Side-chain changes in an antibody Fv modelled against a winged helix-turn-helix protein

The target was a winged helix-turn-helix domain-containing protein from Nitrosomonadales.

Target sequence: MEKIKPISQRLRLLELVRLQPFTTLDARRMGIMNPAQRISELCKQGHPIDTIKTWRTDERGHAHYVAMYVWNPQQKRQGELWN

Starting antibody Fv: VH: QVQLVQSGAEVKKPGASVKVSCKASGYNITDYWLSWVRQAPGQGLEWMGVILPDGSTTYAQKLQGRVTMTTDTSTSTAYMELRSLRSDDTAVYYCARPFSGPRGVWGQGTTVTVSS VL: DIQMTQSPSSLSASVGDRVTITCRASEDVSGLLSWYQQKPGKAPKLLIYAVKYLATGVPSRFSGSGSGTDFTLTISSLQPEDFATYYCQQNHYRSTFGQGTKLEIK

Predicted complex (target, then binder):
């Protein structure tokens, strides 16, 4: 499995998270083996990404405690919309 | 705006195969996950599967062995082939860029009719 | 596969009403739960993703809530354009849709 350079990994995860929620397992299927670090870098760049820890069962029935990444463009304004 | 344009309606006999195309404009089809969903007349939505940028796929269990999803980067086109057609495969078939963020994109739908 | 059961299958309501639709999963879906709106002859439109997050361009009268296996879509003040069929979808494992809820004008 070829490693993708960190800059390209950040760009791919940024595009993916804007399209749908995804977990650490999903990112690893794309060849991004440390998605948490890439997402942390994106968050430091100001991208509004929420991280939710959850249990996810793989196809073989094994449970994994993984991060799910969710795009939240209203991160600053969410309280204003949902009093 | 990004668009997904699907191939035209098909009429097939039981036992045949159908291959529906989904051409992306405004972006490269292989840059994002692409899902396929179908809807039989008067029925709800049925997820068929997903293809990832690396070409890997996950299919609905009901369709395992009968469906193949592929992409062609040179034409920015995705394909869904369903084999061994039955009458209960009659449906509108959609491709969709799976979306939970800015804006999702669905194709216009392709009607496949399976009749003897 | 994970079964998704919506309630009710249909309901009638008036403009201005508060409407709630529920979706129950046969097992935990880890918050990978979406809601879609579909009008006749049209492709479905994403409303809510990851239980509670509004998709781009979706009016704030739509909201989602829930956890584990039980989820709710709420329309706080029904508008004429909201009469449609609504589907929940889990994307935890081999995605599945609920059977749909048809929302009709009284």

Every structure and binding outcome described here was predicted by computation, and none was measured.

The first candidate changed Y to K at position L:53 (L: and H: mark the light and heavy chains, each numbered sequentially; target residues have no prefix). Computationally, it bound far less well than the reference, meaning the best design so far, here the starting Fv. L:Y53, in CDR-L2, had hydrogen-bonded to D50 and rested against V70 and N72. Lysine might in principle have paired with D50, but no reliable pose emerged, suggesting that a flexible charged chain was a poor substitute for the phenol ring.

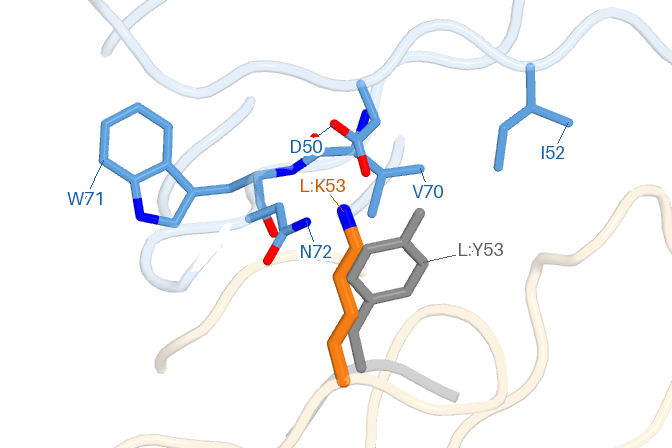
Y to K at L:53, overlaid on the reference pose near D50, V70 and N72, with the old side chain gray, the new one orange and target residues blue. Only one of the repeated predictions is pictured each time, with dashes for its possible hydrogen bonds; the text follows the consensus of the predictions, so the two can differ.

Changing P to G at position H:102 pushed predicted binding downward. This CDR-H3 proline had lain against R18, and the glycine candidate could not be placed with confidence. Glycine removes both a small nonpolar surface and a restraint on the backbone, and either loss could have mattered.

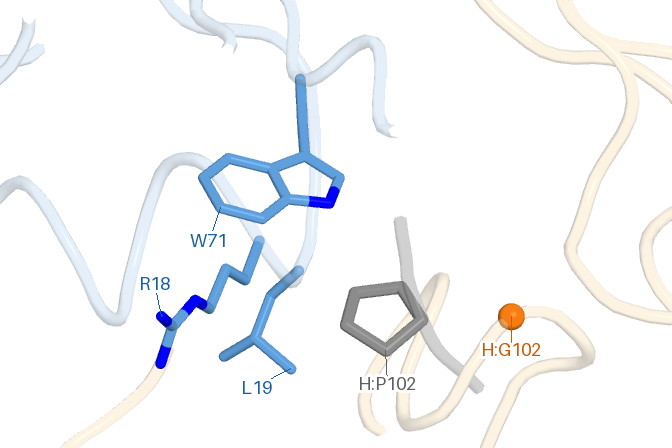
P to G at H:102, overlaid on the reference pose beside R18, L19 and W71.

The verdict on T to F at position H:57 was a probable loss in affinity. The threonine, in CDR-H2, had only grazed R29, and the model settled on no dependable pose with phenylalanine. So faint an original contact did not explain the loss.

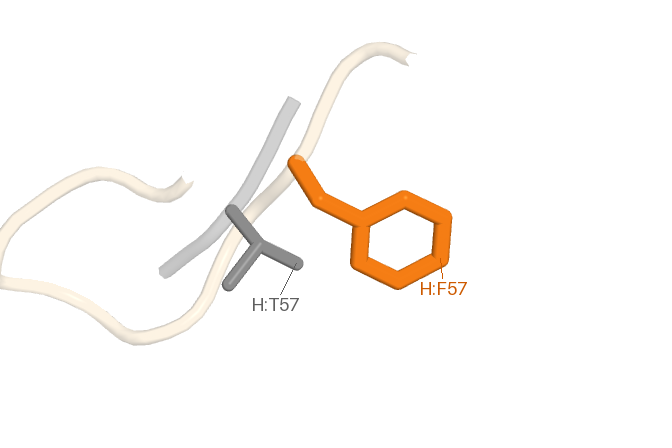
T to F at H:57, with no target residue near enough to be drawn.

Two CDR-H3 changes, P to K at position H:98 and F to I at position H:99, likely made the Fv a looser binder than the reference. H:P98 had contacted Q20, and H:F99 had formed a backbone-to-backbone hydrogen bond with L19. The candidate's pose was uncertain. A disturbed loop shape was plausible, but could not be traced to either change alone.

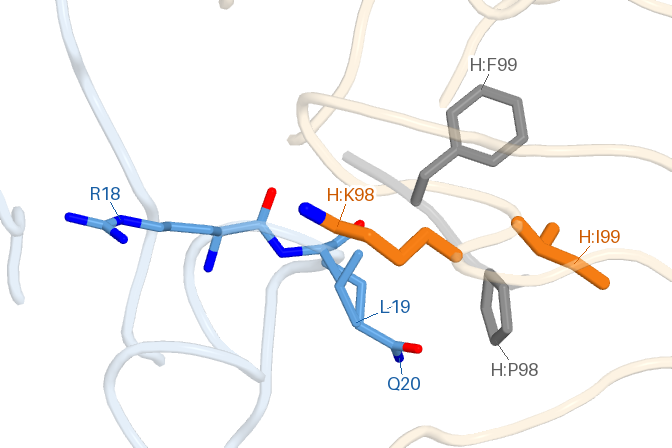
P to K at H:98 and F to I at H:99, overlaid on the reference pose near R18, L19 and Q20.

The candidate with Y to I at position L:53 was predicted to underperform the reference by a wide margin. Like the lysine version, it yielded no trustworthy pose. Isoleucine could offer nonpolar surface to V70, but had neither a flat ring nor a hydroxyl for D50, so hydrophobicity alone appeared insufficient here.

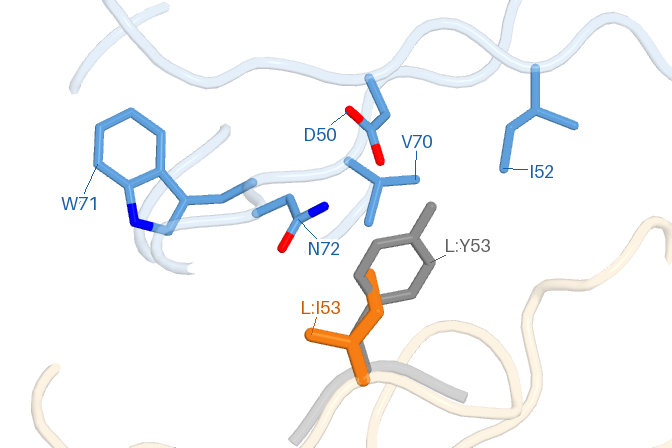
Y to I at L:53, overlaid on the reference pose near D50, I52, V70 and N72.

In the model, the Fv carrying P to S at position H:53 compared unfavorably with the reference. This CDR-H2 proline had made only marginal contact with R12, and the serine candidate's placement was unresolved. The contacts gave little explanation, although proline may have helped hold the loop in shape. The starting Fv remained the reference.

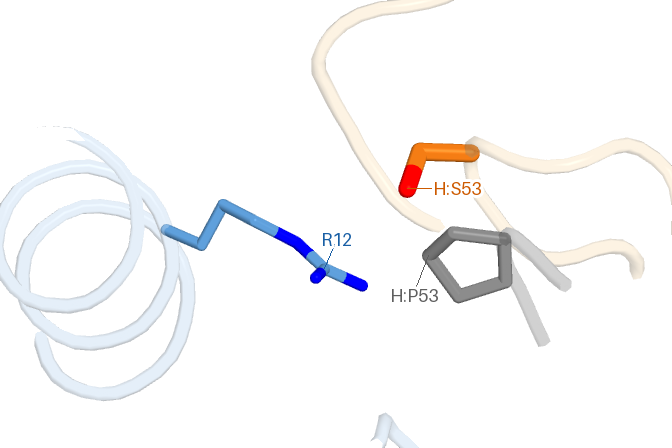
P to S at H:53, shown with target R12.

Changing L to F at position L:32 moved predicted binding upward. The CDR-L1 leucine had sat against R56 and M68; phenylalanine kept both contacts and also reached T23. Nearby, L:S30 gained contact with W55, while H:G101 lost its backbone hydrogen bond with R18. A broad aromatic face suits both arginine and methionine, and probably filled this site more completely. The candidate became the reference.

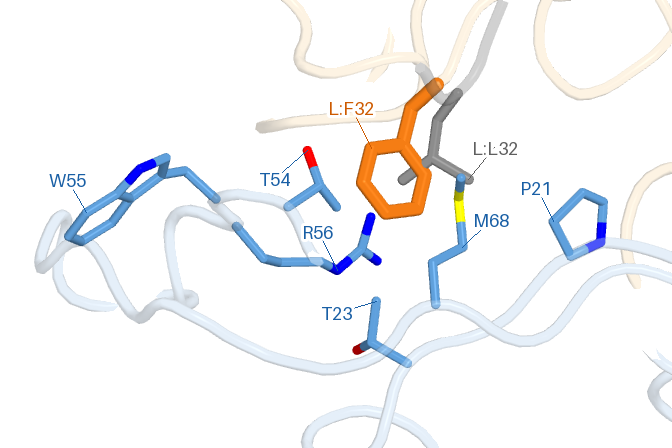
L to F at L:32, among T23, T54, R56 and M68.

For W to G at position H:33, the prediction was probably no real difference in affinity. The CDR-H1 tryptophan had spread across L16, Q20, D26 and M30, whereas glycine made no persistent contact, and the backbone hydrogen bond between H:G101 and L19 also disappeared. The contacts did not explain this tolerance, a reminder that a large footprint need not mean a large contribution. Tryptophan was retained.

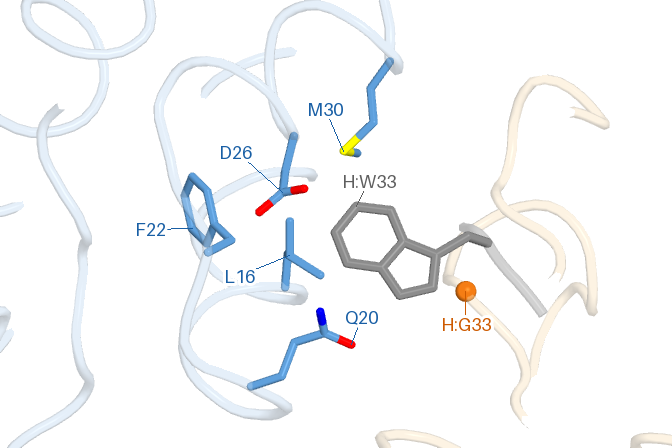
W to G at H:33, facing L16, Q20, D26 and M30.

Combining P to V at position H:98 with F to L at position L:32 likely gave a looser binder than the reference. Valine added L19 to the Q20 contact that proline had made. Leucine kept R56 and M68 but exchanged T23 for P21. Undoing the earlier phenylalanine gain could have accounted for the decline, leaving valine's own effect unknown. Neither change was kept.

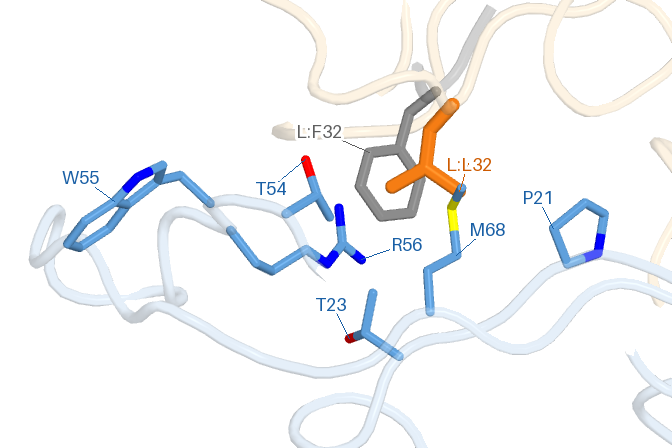
F to L at L:32, near P21, T23, R56 and M68.

The candidate with P to G at position H:98 was predicted to outbind the reference. Proline had pressed against Q20, while glycine only skimmed L19 and Q20; farther along CDR-H3, however, H:R103 came into contact with R18. The benefit was therefore probably indirect, with a freer backbone letting the loop settle differently against the target helix. This candidate became the reference.

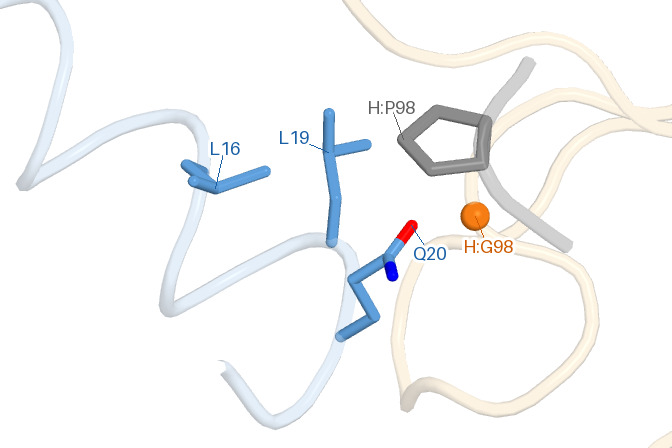
P to G at H:98, near L16, L19 and Q20.

Computationally, the Fv carrying S to M at position L:30 and Y to M at position L:53 bound much less well than the reference. L:S30 had hydrogen-bonded to T54 and the W55 backbone, and L:Y53 had bonded to D50 while covering V70 and N72. Methionine lacks the hydroxyl of either residue, and no credible pose was found. The loss matched the earlier replacements of L:Y53, though the share due to L:30 could not be separated.

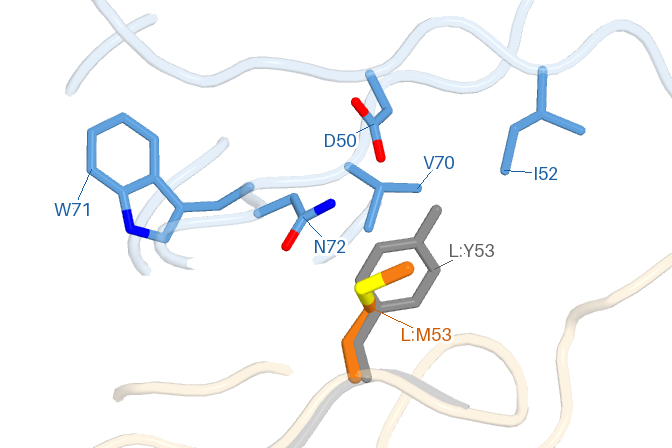
Y to M at L:53, near D50, I52, V70 and N72.

Changing Y to F at position L:93 left predicted binding essentially where it was. The CDR-L3 tyrosine had contacted T57, and phenylalanine extended this to D58, E59 and G61. The hydroxyl thus seemed dispensable, but the wider contact brought no evident advantage, and the reference was unchanged.

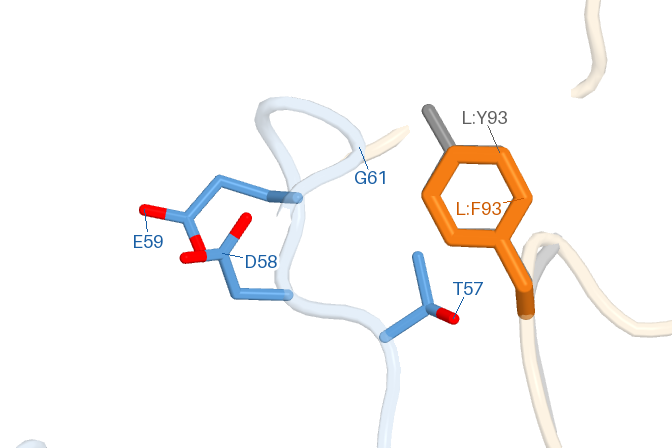
Y to F at L:93, beside T57, D58, E59 and G61.

The verdict on G to K at position L:31, together with H to N at position L:92, was a probable gain in affinity. Glycine had scarcely reached M68, whereas lysine lay against I52, presumably through its hydrocarbon stem. Asparagine preserved the histidine's hydrogen bonds to R56 and T57 and added one to the T57 backbone, while giving up some packing. Elsewhere, hydrogen bonds appeared from H:W33 to Q20 and from L:S30 to T54. Either change could have helped, and both entered the reference.

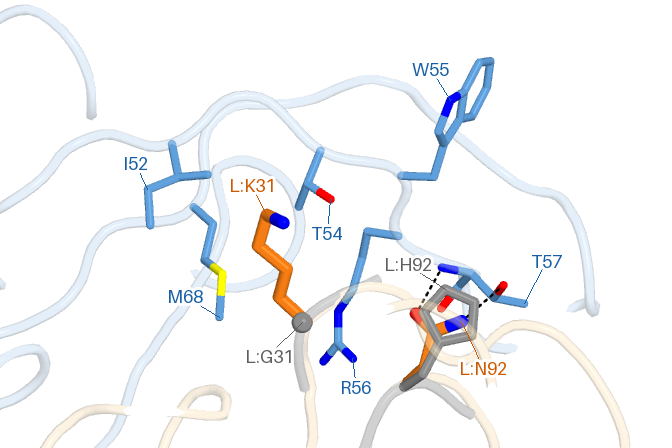
G to K at L:31 and H to N at L:92, along I52, T54, R56, T57 and M68.

Pairing N to Y at position H:28 with T to K at position H:58 likely loosened binding relative to the reference. Neither residue at H:28 engaged the target consistently. At H:58, lysine turned a glancing contact with E59 into a fuller one, but formed no salt bridge despite the opposite charges. H:W33 also lost its hydrogen bond to Q20. These small shifts did not clearly identify a cause, and the pair was dropped.

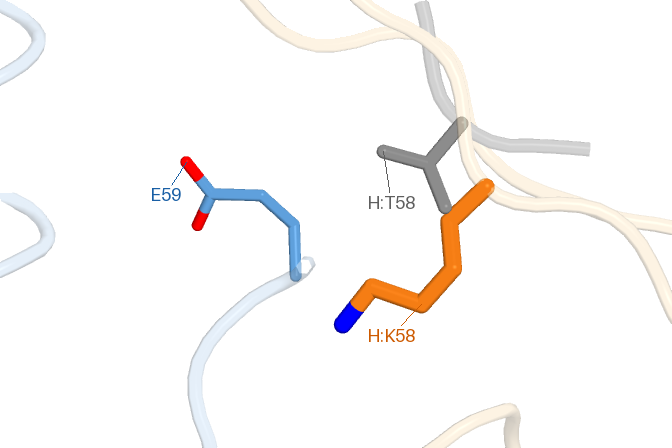
T to K at H:58, shown with target E59.

The candidate with F to Q at position L:32 was predicted to fall far short of the reference. Phenylalanine had by then spanned T23, T54, R56 and M68; glutamine retained only M68, and the hydrogen bond from L:S30 to T54 was lost. Together with the leucine comparison, this suggested that the site rewarded a broad nonpolar face, which a flexible amide could not supply.

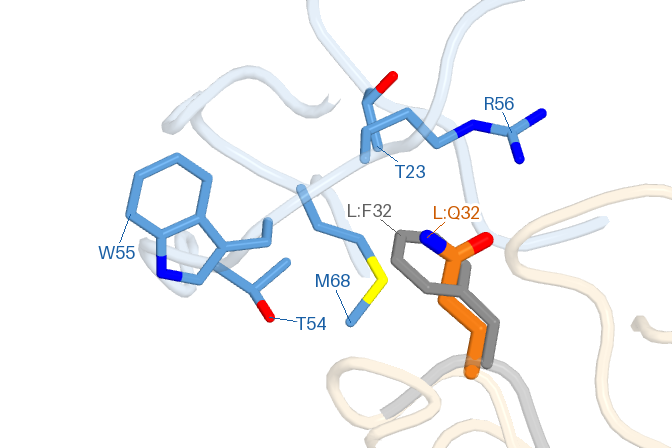
F to Q at L:32, among T23, T54, R56 and M68.

In the model, the Fv carrying F to T at position H:99 and Y to F at position L:93 compared favorably with the reference. At H:99, a slight touch on Q20 gave way to one on L19. L:F93 kept the tyrosine's contacts with T57, E59 and G61, but not D58. Elsewhere, H:R103 formed a salt bridge with E15 and H:S100 met Q20, while H:W33 lost its hydrogen bond to Q20. Since L:F93 alone had been neutral in an earlier reference, threonine was the likelier contributor, perhaps by repositioning CDR-H3. Both changes were carried forward.

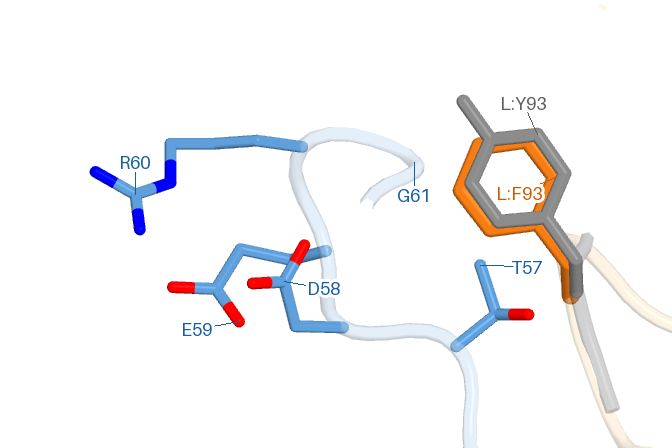
Y to F at L:93, beside T57, E59 and G61.

Changing S to P at position H:100 drove predicted binding downward. Serine had nestled against Q20, whereas proline only brushed Q20 and P21. H:P102 and H:R103 gained contact with L19, and H:Y32 gained a hydrogen bond to E15 while losing M30. Also lost were the salt bridge from H:R97 to E15 and the backbone hydrogen bond from H:G101 to L19. Proline's rigid backbone probably forced a less suitable loop shape, and serine stayed.

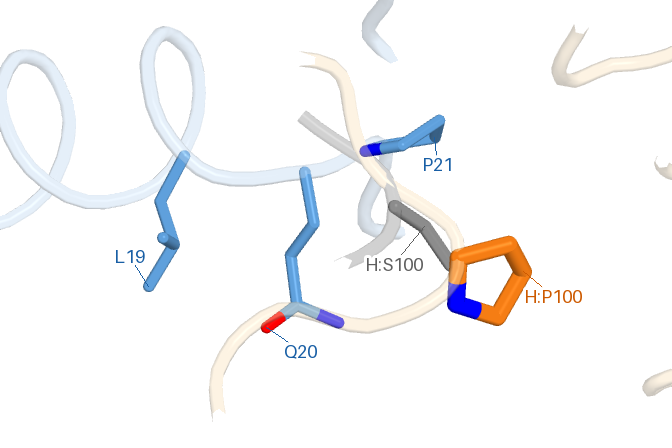
S to P at H:100, near L19, Q20 and P21.

The verdict on R to Y at position H:103 was a probable large loss in affinity. Arginine had formed a salt bridge with E15 and lain along R18, sharing a backbone hydrogen bond with it despite their like charges. Tyrosine made no lasting contact, and H:Y32 lost E15, L19 and M30. New contacts from H:T99 to L16 and P21, and from H:S100 to D26, did not compensate. The charge pair had apparently helped anchor the heavy chain.

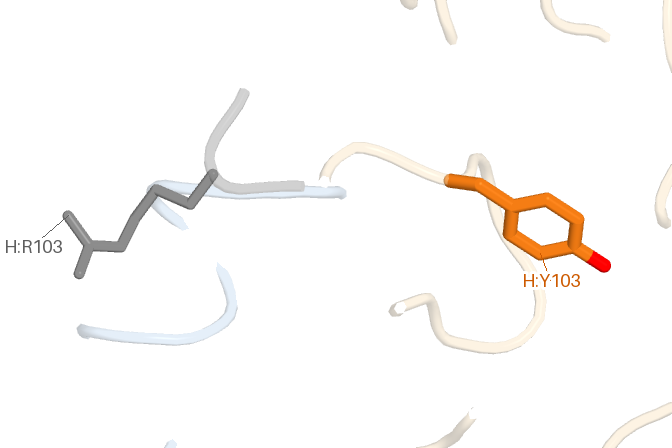
R to Y at H:103, with the reference overlaid on the new pose and no target residue near enough to be drawn.

The best design overall was the one that introduced H:T99 and L:F93, and it also carried H:G98, L:K31, L:F32 and L:N92. It had a confidently modelled interface and was predicted to bind far better than the starting Fv.

Final antibody Fv: VH: QVQLVQSGAEVKKPGASVKVSCKASGYNITDYWLSWVRQAPGQGLEWMGVILPDGSTTYAQKLQGRVTMTTDTSTSTAYMELRSLRSDDTAVYYCARGTSGPRGVWGQGTTVTVSS VL: DIQMTQSPSSLSASVGDRVTITCRASEDVSKFLSWYQQKPGKAPKLLIYAVKYLATGVPSRFSGSGSGTDFTLTISSLQPEDFATYYCQQNNFRSTFGQGTKLEIK

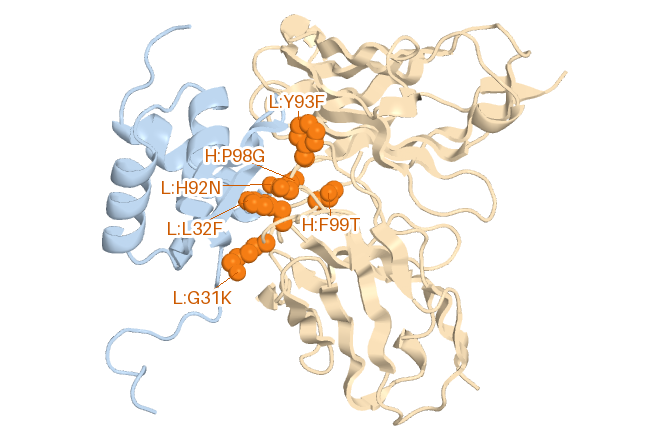
The whole final complex, with the target pale blue, the binder pale orange and side chains that differ from the start as orange spheres.

On the target's strands, the predictions favored two aromatic anchors: tyrosine at L:53, bonding to D50 and covering V70 and N72, and phenylalanine at L:32, spanning T23, T54, R56 and M68. Small polar residues at L:30 and L:92 supplied hydrogen bonds from T54 to T57, and L:K31 lay over I52, though none of these was tested alone. L:Y49 contacted P21, V70 and W71 but was never varied.

On the helix bearing E15, R18 and L19, the predictions favored arginine at H:103, paired with E15 alongside H:R97, and a CDR-H3 able to make backbone hydrogen bonds to R18 and L19. That loop fared best with glycine at H:98, probably threonine at H:99, serine at H:100 and proline at H:102. The modelled results argued against nonaromatic replacements at L:32 or L:53, tyrosine at H:103, proline at H:100, glycine at H:102, and, at the edge of the interface, serine at H:53 or phenylalanine at H:57. They were largely indifferent to the hydroxyl at L:93 and, when it was tested, to the large side chain at H:33.